# A nanobody against a HigA family antitoxin

The target is a bacterial addiction module antidote protein of the HigA family: MRLPTHRAPTSPGEMLKEEFLEPFELTQAELSRRMRVTPRVVNEICQGKRAITPRTAILLSDVLGTQPDFWLHCRLKWDLWHEYKRMKRKIA

The starting binder is a 118-residue nanobody: QVKLEESGGGLVQAGGSLRLSCAASGRTSSIVYVGWFRQTPGKERELVAAISSYRGRTHYADSVKGRFTISRDNAKSTVYLQMNSLKPEDTAVYYCAAMVSDDYYRYWGPGTQVTVSS

Co-folded model of the target and the binder:
């Protein structure tokens, strides 16, 4: 069970793994093939070691059928939440 | 908040067809994809088919490719699963699920039984 309102938002990598790859039984290798990127790109996104750029957001969305800004909003929510925490401010 | 309700399940002979419907209500504009999953006793739910809200991208499990077709009617906020050439191994409870962007959860319907007899 997820408890969304009192936790950090789902990271982009977590979103990709848990809500797309796992339920669709889609491997990182197959996703990278469809995106025409190296498997390293997809792997690093899943591990949180690579930020999703506008280009990558478009490529993900072409394959998965999300709107391109979906991935950028995931990144924005994640980055903003962590920055508020780092600055020791309350999140509205 | 999205509510889902499945319909169209039932008993059918092998080789037959059924069409399942998943009606969505509530904040349906937040739906990223709708998927059909199925579950037999003692096993985990498995994806059968999914359709995205943007551009209608589809994904099918290998076991149903060529026999099942997922589609949507945006005016009715309804997703359909057309199941043709049914086999006894397709017998399961079928659930629709919607993944929504607002809270990043998959919301589930209560399920509908599909039974395929020999």
């Amino acid at each position: 069970m997820r408890l969304p309102t009192h936790r950090a938002p789902t990271s982009p990598g977590e979103m990709l793994k848990e809500e797309f790859l796992e339920p669709f039984e889609l491997t990182q290798a197959e996703l990278s093939r469809r995106m025409r990127v190296t498997p390293r790109v997809v792997n690093e996104i899943c591990q949180g070691k690579r930020a999703i750029t506008p280009r990558t957001a478009i490529l993900l969305s072409d394959v998965l059928g999300t709107q391109p800004d979906f991935w950028l909003h995931c990144r924005l929510k994640w980055d903003l939440w962590h920055e508020y925490k780092r600055m020791k401010r309350k999140i509205a | 908040q999205v509510k889902l309700e499945e319909s169209g399940g039932g008993l059918v002979q092998a080789g037959g067809s059924l069409r399942l419907s998943c009606a969505a209500s509530g904040r349906t504009s937040s739906i990223v994809y709708v998927g059909w999953f199925r579950q037999t006793p003692g096993k985990e739910r498995e994806l059968v088919a999914a359709i995205s809200s943007y551009r209608g991208r589809t994904h099918y499990a290998d076991s149903v490719k060529g026999r099942f077709t997922i589609s949507r009617d945006n005016a009715k906020s309804t997703v359909y699963l057309q199941m043709n050439s049914l086999k006894p191994e397709d017998t399961a409870v079928y659930y629709c699920a919607a993944m929504v962007s607002d809270d990043y959860y998959r919301y589930w319907g209560p399920g509908t039984q599909v039974t395929v007899s020999s």

The site is largely helical. One target stretch presents M15, E19, F20, P23 and F24. Another runs from D62 through a loop at G65 to P68 into a helix bearing F70, C74 and K77. All three of the nanobody's complementarity-determining regions (CDRs) and part of its framework meet this surface. Numbering is sequential along each chain and follows no antibody scheme.

All structures and outcomes here are computed predictions, untested by experiment. Each round mutates the baseline, the best design so far.

## Round 1: Y33R

Predicted binding deteriorates sharply after Y33R. The binder's Y33, in CDR1, lies against the target's F20 and F24 and hydrogen-bonds to the backbone of E19. With arginine, the model cannot place the binder reliably, perhaps because a flexible, charged chain is a poor substitute for a ring beside two phenylalanines.

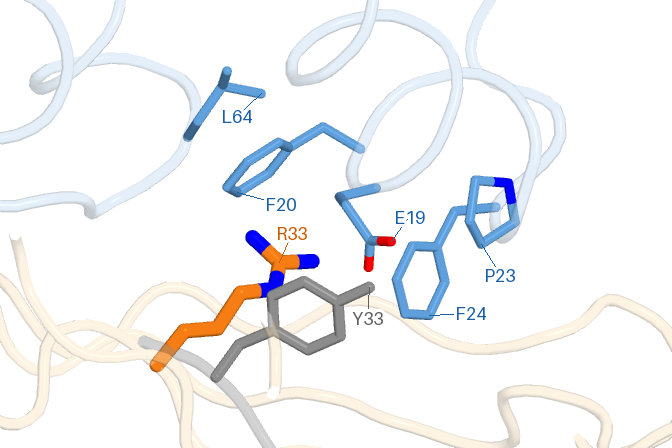
Y33R near target E19, F20, P23, F24 and L64, with the old side chain gray, the new one orange and target residues blue. Each close-up shows one of several predicted models, with close polar atoms joined by dashes; the text follows the consensus of the predictions, so the two can differ.

## Round 2: Y33L

In silico, the Y33L variant's affinity falls far below the baseline's. Leucine still touches the target's F20 and F24 but lacks the hydrogen bond to E19. The binder's R106 picks up a bond to that backbone, while its S101 leaves the target's F70. Hydrophobic character alone appears insufficient at position 33.

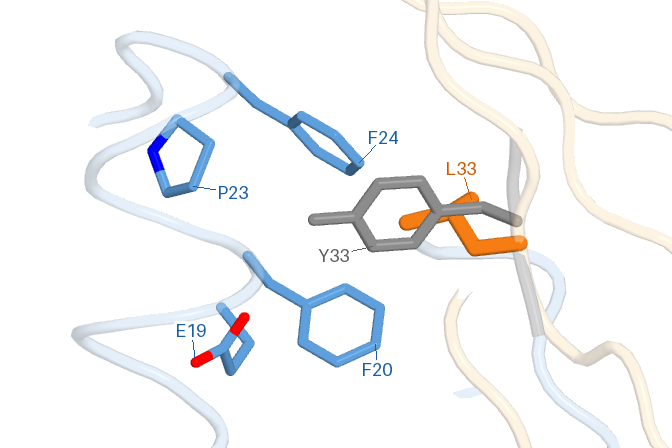
Y33L beside target E19, F20, P23 and F24.

## Round 3: Y33G

Y33G is expected to lower affinity greatly. Glycine removes both ring and hydroxyl, and no dependable complex emerges. The tyrosine's fit against the target's phenylalanines probably helps anchor the binder.

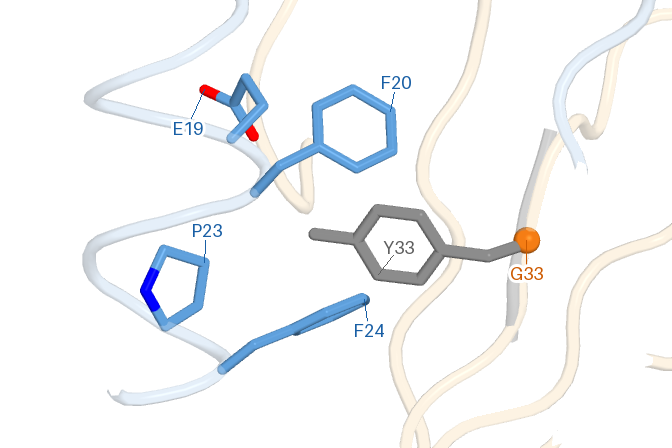
Y33G, laid onto the earlier design's pose, with target E19, F20, P23 and F24.

## Round 4: Y105I

Introduced into the baseline, Y105I produces no net change in predicted binding. Neither side chain at this CDR3 position holds a lasting contact with the target, which may explain the tolerance. The binder's E46 comes near the target's like-charged E25, at no evident cost. The tyrosine stays.

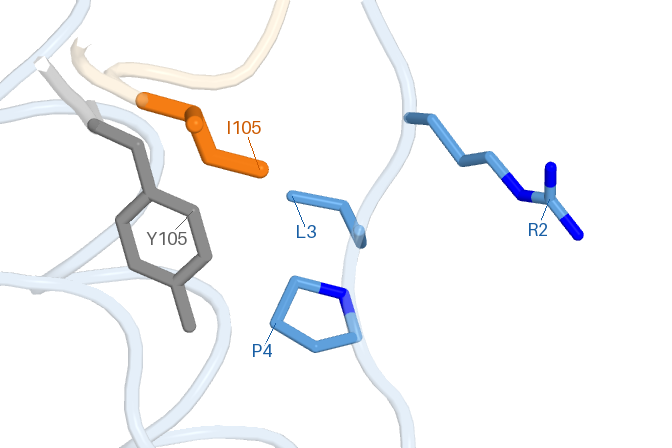
Y105I with target R2, L3 and P4.

## Round 5: R57G

Here R57G is examined, and modelled binding is diminished by it. In CDR2, R57 hydrogen-bonds to the backbone of the target's D62 and rests along L64 and G65. Glycine keeps none of this, suggesting that the long side chain secures this edge of the site.

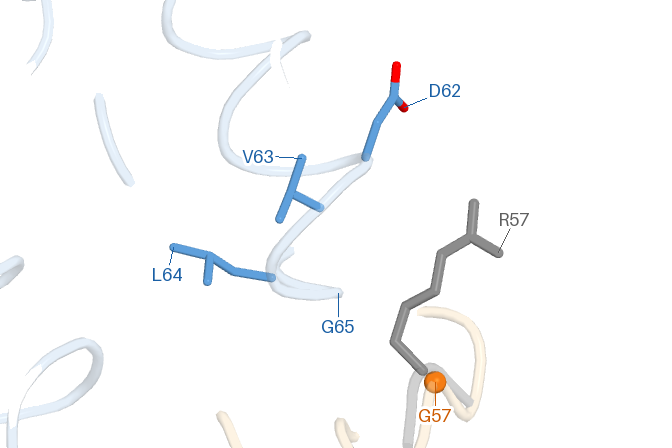
R57G with target D62, V63, L64 and G65.

## Round 6: M99L

Predicted binding improves after M99L. This CDR3 residue keeps its contacts with the target's E19 and F20 and exchanges F70 for M15, while the binder's Y104 gains a hydrogen bond to the F70 backbone. Branched and less flexible than methionine, leucine may fit this mostly nonpolar patch more snugly. M99L enters the baseline.

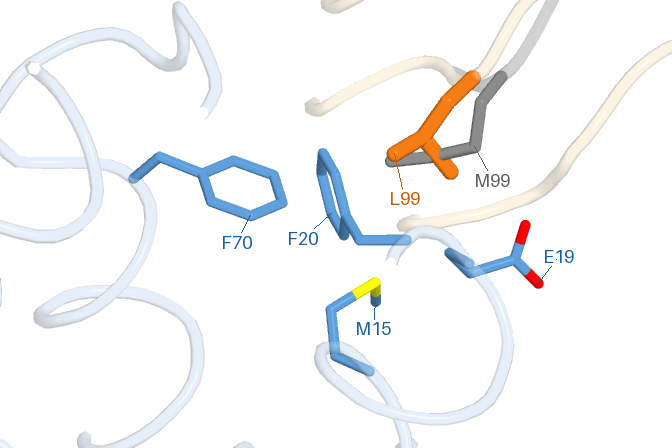
M99L among target M15, E19, F20 and F70.

## Round 7: S101Y

The S101Y variant's computed affinity is on par with the baseline's. Serine at this CDR3 position touches only the target's F70, whereas tyrosine also reaches Q67 and H73 and hydrogen-bonds to D69. The binder's D103 gains a salt bridge to the target's R2.

However, the binder's Y104, now touching the target's T10, loses its contact with F70 and its hydrogen bonds to the backbones of F70 and C74. Gains and losses seem to cancel, and serine is retained.

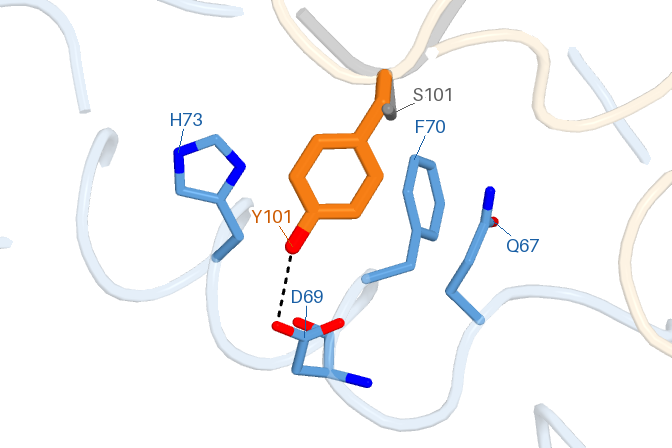
S101Y with target Q67, D69, F70 and H73.

## Round 8: V32Y

V32Y is expected to weaken binding severely. The compact V32 of CDR1 sits against the target's T66 and F70. With tyrosine, the model finds no trustworthy arrangement, plausibly because the ring is too bulky for that space.

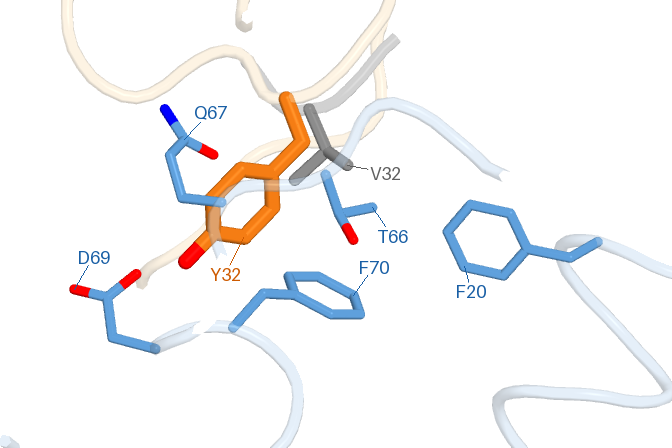
V32Y with target F20, T66, Q67, D69 and F70.

## Round 9: Y54Q

Y54Q leaves predicted binding essentially unchanged. In CDR2, Y54 spans the target's loop from G65 to P68, while glutamine touches only Q67. The binder's R55 gains contact with G65, and its V32 loses T66. The ring's broad coverage apparently contributes little, though with no gain from replacing it, Y54 stays.

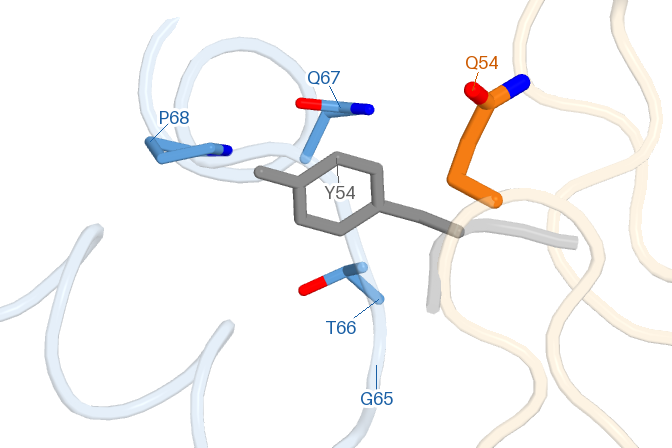
Y54Q along target G65, T66, Q67 and P68.

## Round 10: Y33S

With Y33S, modelled binding is greatly diminished, and the binder's placement becomes uncertain. Serine has a hydroxyl, but is presumably too short to reach the target's E19 backbone as tyrosine does, or to cover F20 and F24.

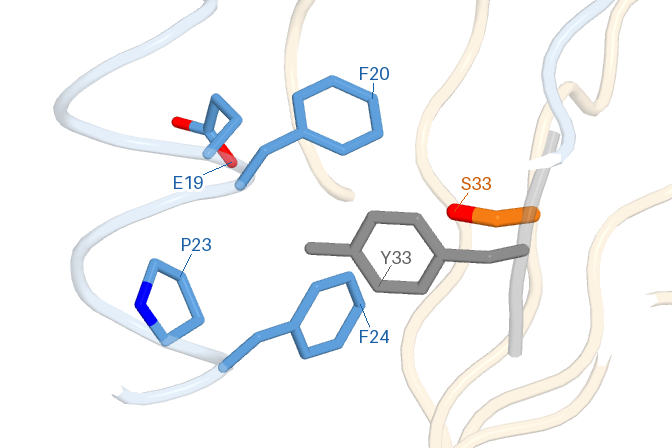
Y33S beside target E19, F20, P23 and F24.

## Round 11: Y33R

Predicted binding again deteriorates sharply after Y33R, now tested with L99 present. This time a complex forms, in which arginine hydrogen-bonds to the target's E19 backbone, makes a salt bridge with its side chain and touches F24. Contact with F20 is lost. Even good polar interactions seem unable to replace a ring against both phenylalanines.

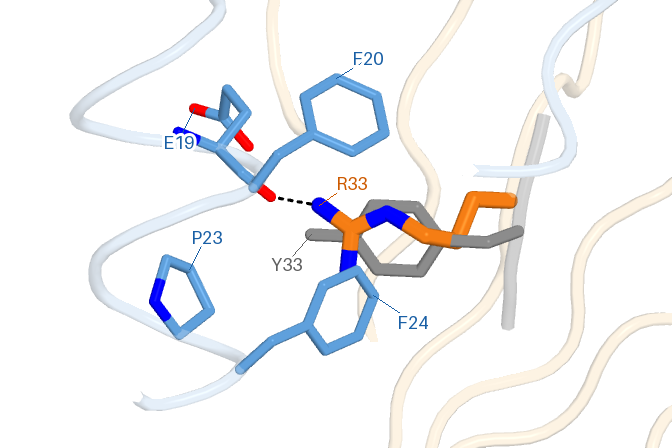
Y33R beside target E19, F20, P23 and F24.

## Round 12: V100A

In silico, the V100A variant's affinity improves over the baseline's. Neither valine nor alanine at this CDR3 position steadily touches the target, and the binder's Y104 loses its hydrogen bond to the target's F70 backbone. The contacts do not explain the gain, though an effect on loop shape is possible. V100A joins M99L in the baseline.

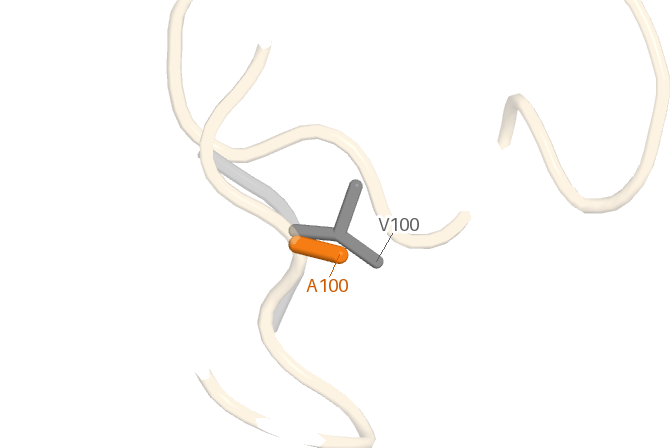
V100A, with no target residue close enough to be drawn.

## Round 13: Y33W

Y33W is expected to leave affinity intact. Like tyrosine, tryptophan meets the target's F20 and F24 and hydrogen-bonds to the E19 backbone. Elsewhere, the binder's V32 and R106 gain contacts with F20 and P23, respectively, while its Y54 leaves P68 and its H59 loses a bond to the F24 backbone.

Taken together, the variants suggest that position 33 needs an aromatic ring carrying a hydrogen-bond donor. Tyrosine is kept.

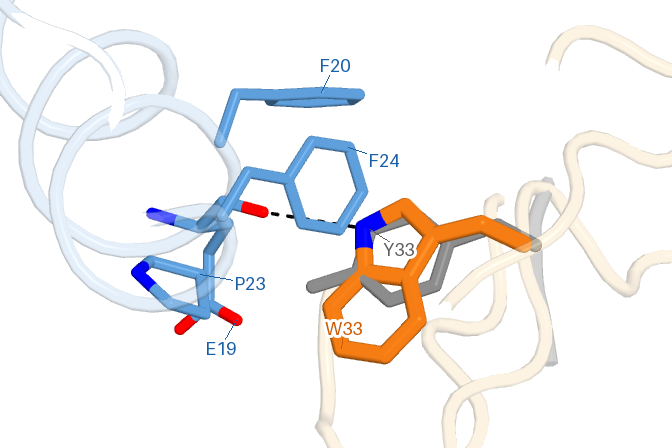
Y33W beside target E19, F20, P23 and F24.

## Round 14: R106K

Introduced into the baseline, R106K produces no net change in computed binding. In CDR3, R106 forms a salt bridge with the target's E19 and a hydrogen bond to the E18 backbone. Lysine keeps only the salt bridge, while the binder's Y104 regains its bond to the target's F70 backbone. Positive charge may be the main requirement. Arginine remains.

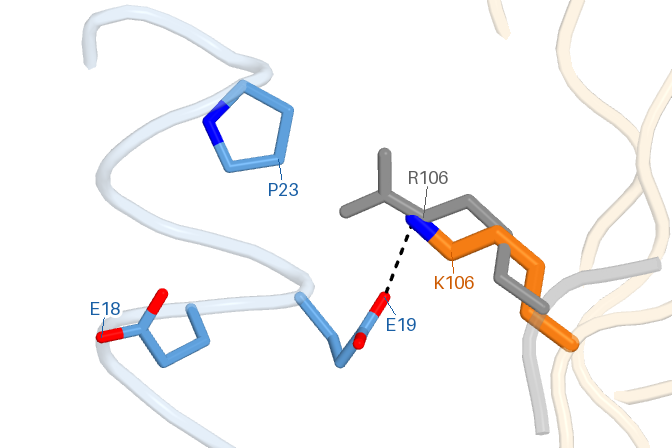
R106K with target E18, E19 and P23.

## Round 15: V32F

Here V32F is examined, and predicted binding is greatly diminished by it. Valine touches only the target's F70 in this baseline, and phenylalanine adds F20, G65 and T66. Although the binder's Y104 gains a bond to the F70 backbone, its S52 and Y54 both lose hold of G65. As with tyrosine, bulk is the likely problem: the ring appears to crowd CDR2 off the target's loop.

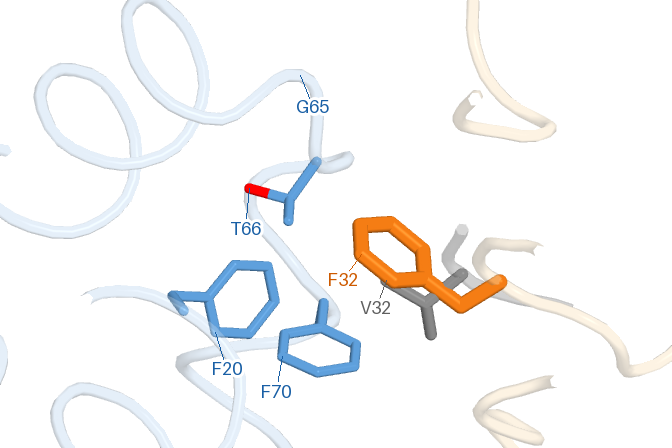
V32F among target F20, G65, T66 and F70.

## Round 16: S52M

Predicted binding improves after S52M. At this CDR2 position, methionine gives up serine's hydrogen bond to the target's G65 backbone but still touches G65 and extends to F24. Added nonpolar cover for that phenylalanine plausibly outweighs the lost bond.

Other contacts shift too, so the gain may be shared. The binder's R57 bonds to the target's V63 backbone, its S101 backbone bonds to K77, and its Y104 reaches T10. The binder's R55 loses a salt bridge to D62, its Y54 leaves G65, and its R57 leaves L64. S52M enters the baseline.

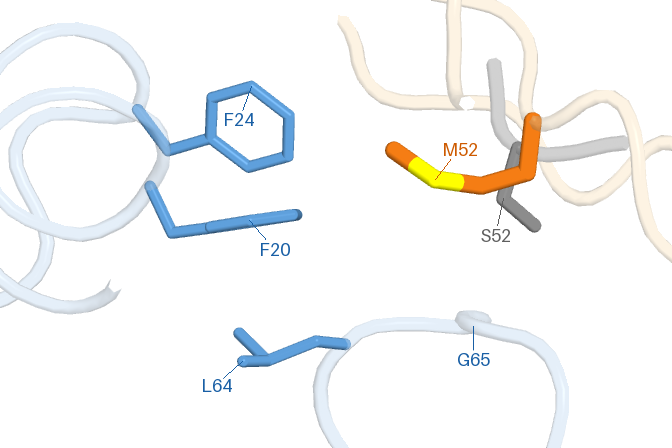
S52M with target F20, F24, L64 and G65.

## Round 17: R106I

The R106I variant's computed affinity declines relative to the baseline's. Isoleucine only grazes the target's E19, forfeiting the salt bridge and the bond to the E18 backbone, and the binder's Y104 loses contact with T10. Since lysine is tolerated, the missing charge is the likeliest cause. R106 is retained.

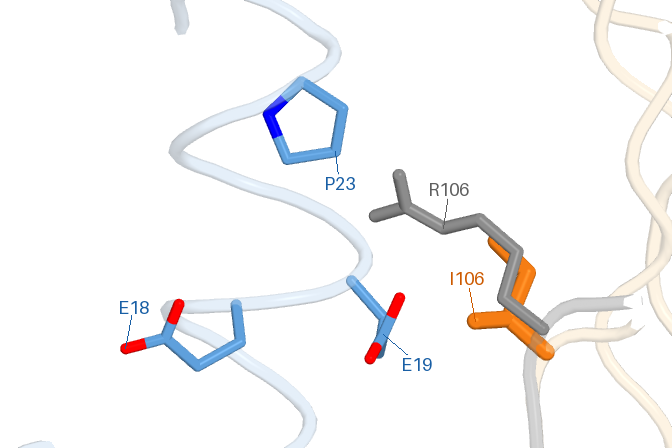
R106I with target E18, E19 and P23.

## What the target wants from a binder

The best design carries S52M, M99L and V100A. It has a confidently modelled interface and is predicted to bind far better than the starting nanobody.

Its sequence is: QVKLEESGGGLVQAGGSLRLSCAASGRTSSIVYVGWFRQTPGKERELVAAIMSYRGRTHYADSVKGRFTISRDNAKSTVYLQMNSLKPEDTAVYYCAALASDDYYRYWGPGTQVTVSS

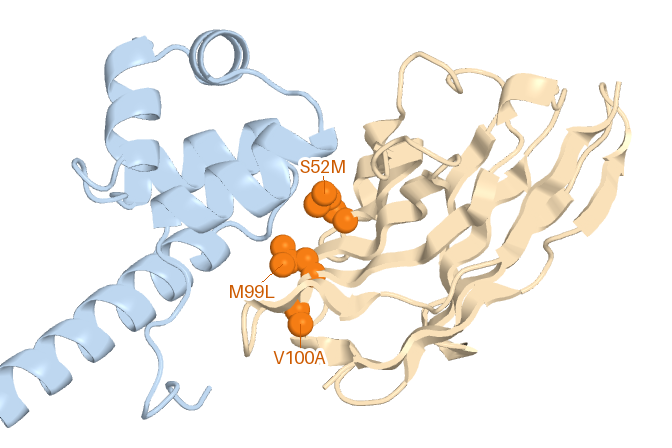
The whole final complex, with the target pale blue, the binder pale orange and the side chains that differ from the start as orange spheres.

The predictions favor nonpolar cover for the target's F20 and F24, bordered by polar contacts. Binder position 33 is central and calls for tyrosine or tryptophan, which meet both rings and bond to the E19 backbone. Leucine at 99 and methionine at 52 extend that cover. The binder's F37, L47, A50 and H59 surround the target's P23 and F24, and its Y104 lies against M15, C74 and K77, but these positions are untested.

At the edges, the models favor a positive charge at binder position 106, facing the target's E19, and arginine over glycine at 57, beside the D62 and V63 backbones. Position 32 does best with the compact valine, and 100 prefers alanine to valine for unclear reasons. Positions 54, 101 and 105 each tolerate the one substitution tried.

The changes to avoid are a nonaromatic residue at 33, an aromatic one at 32, and loss of the side chain at 57 or the charge at 106. Additional contacts alone do not raise predicted affinity, particularly when a larger side chain disturbs those of its neighbours.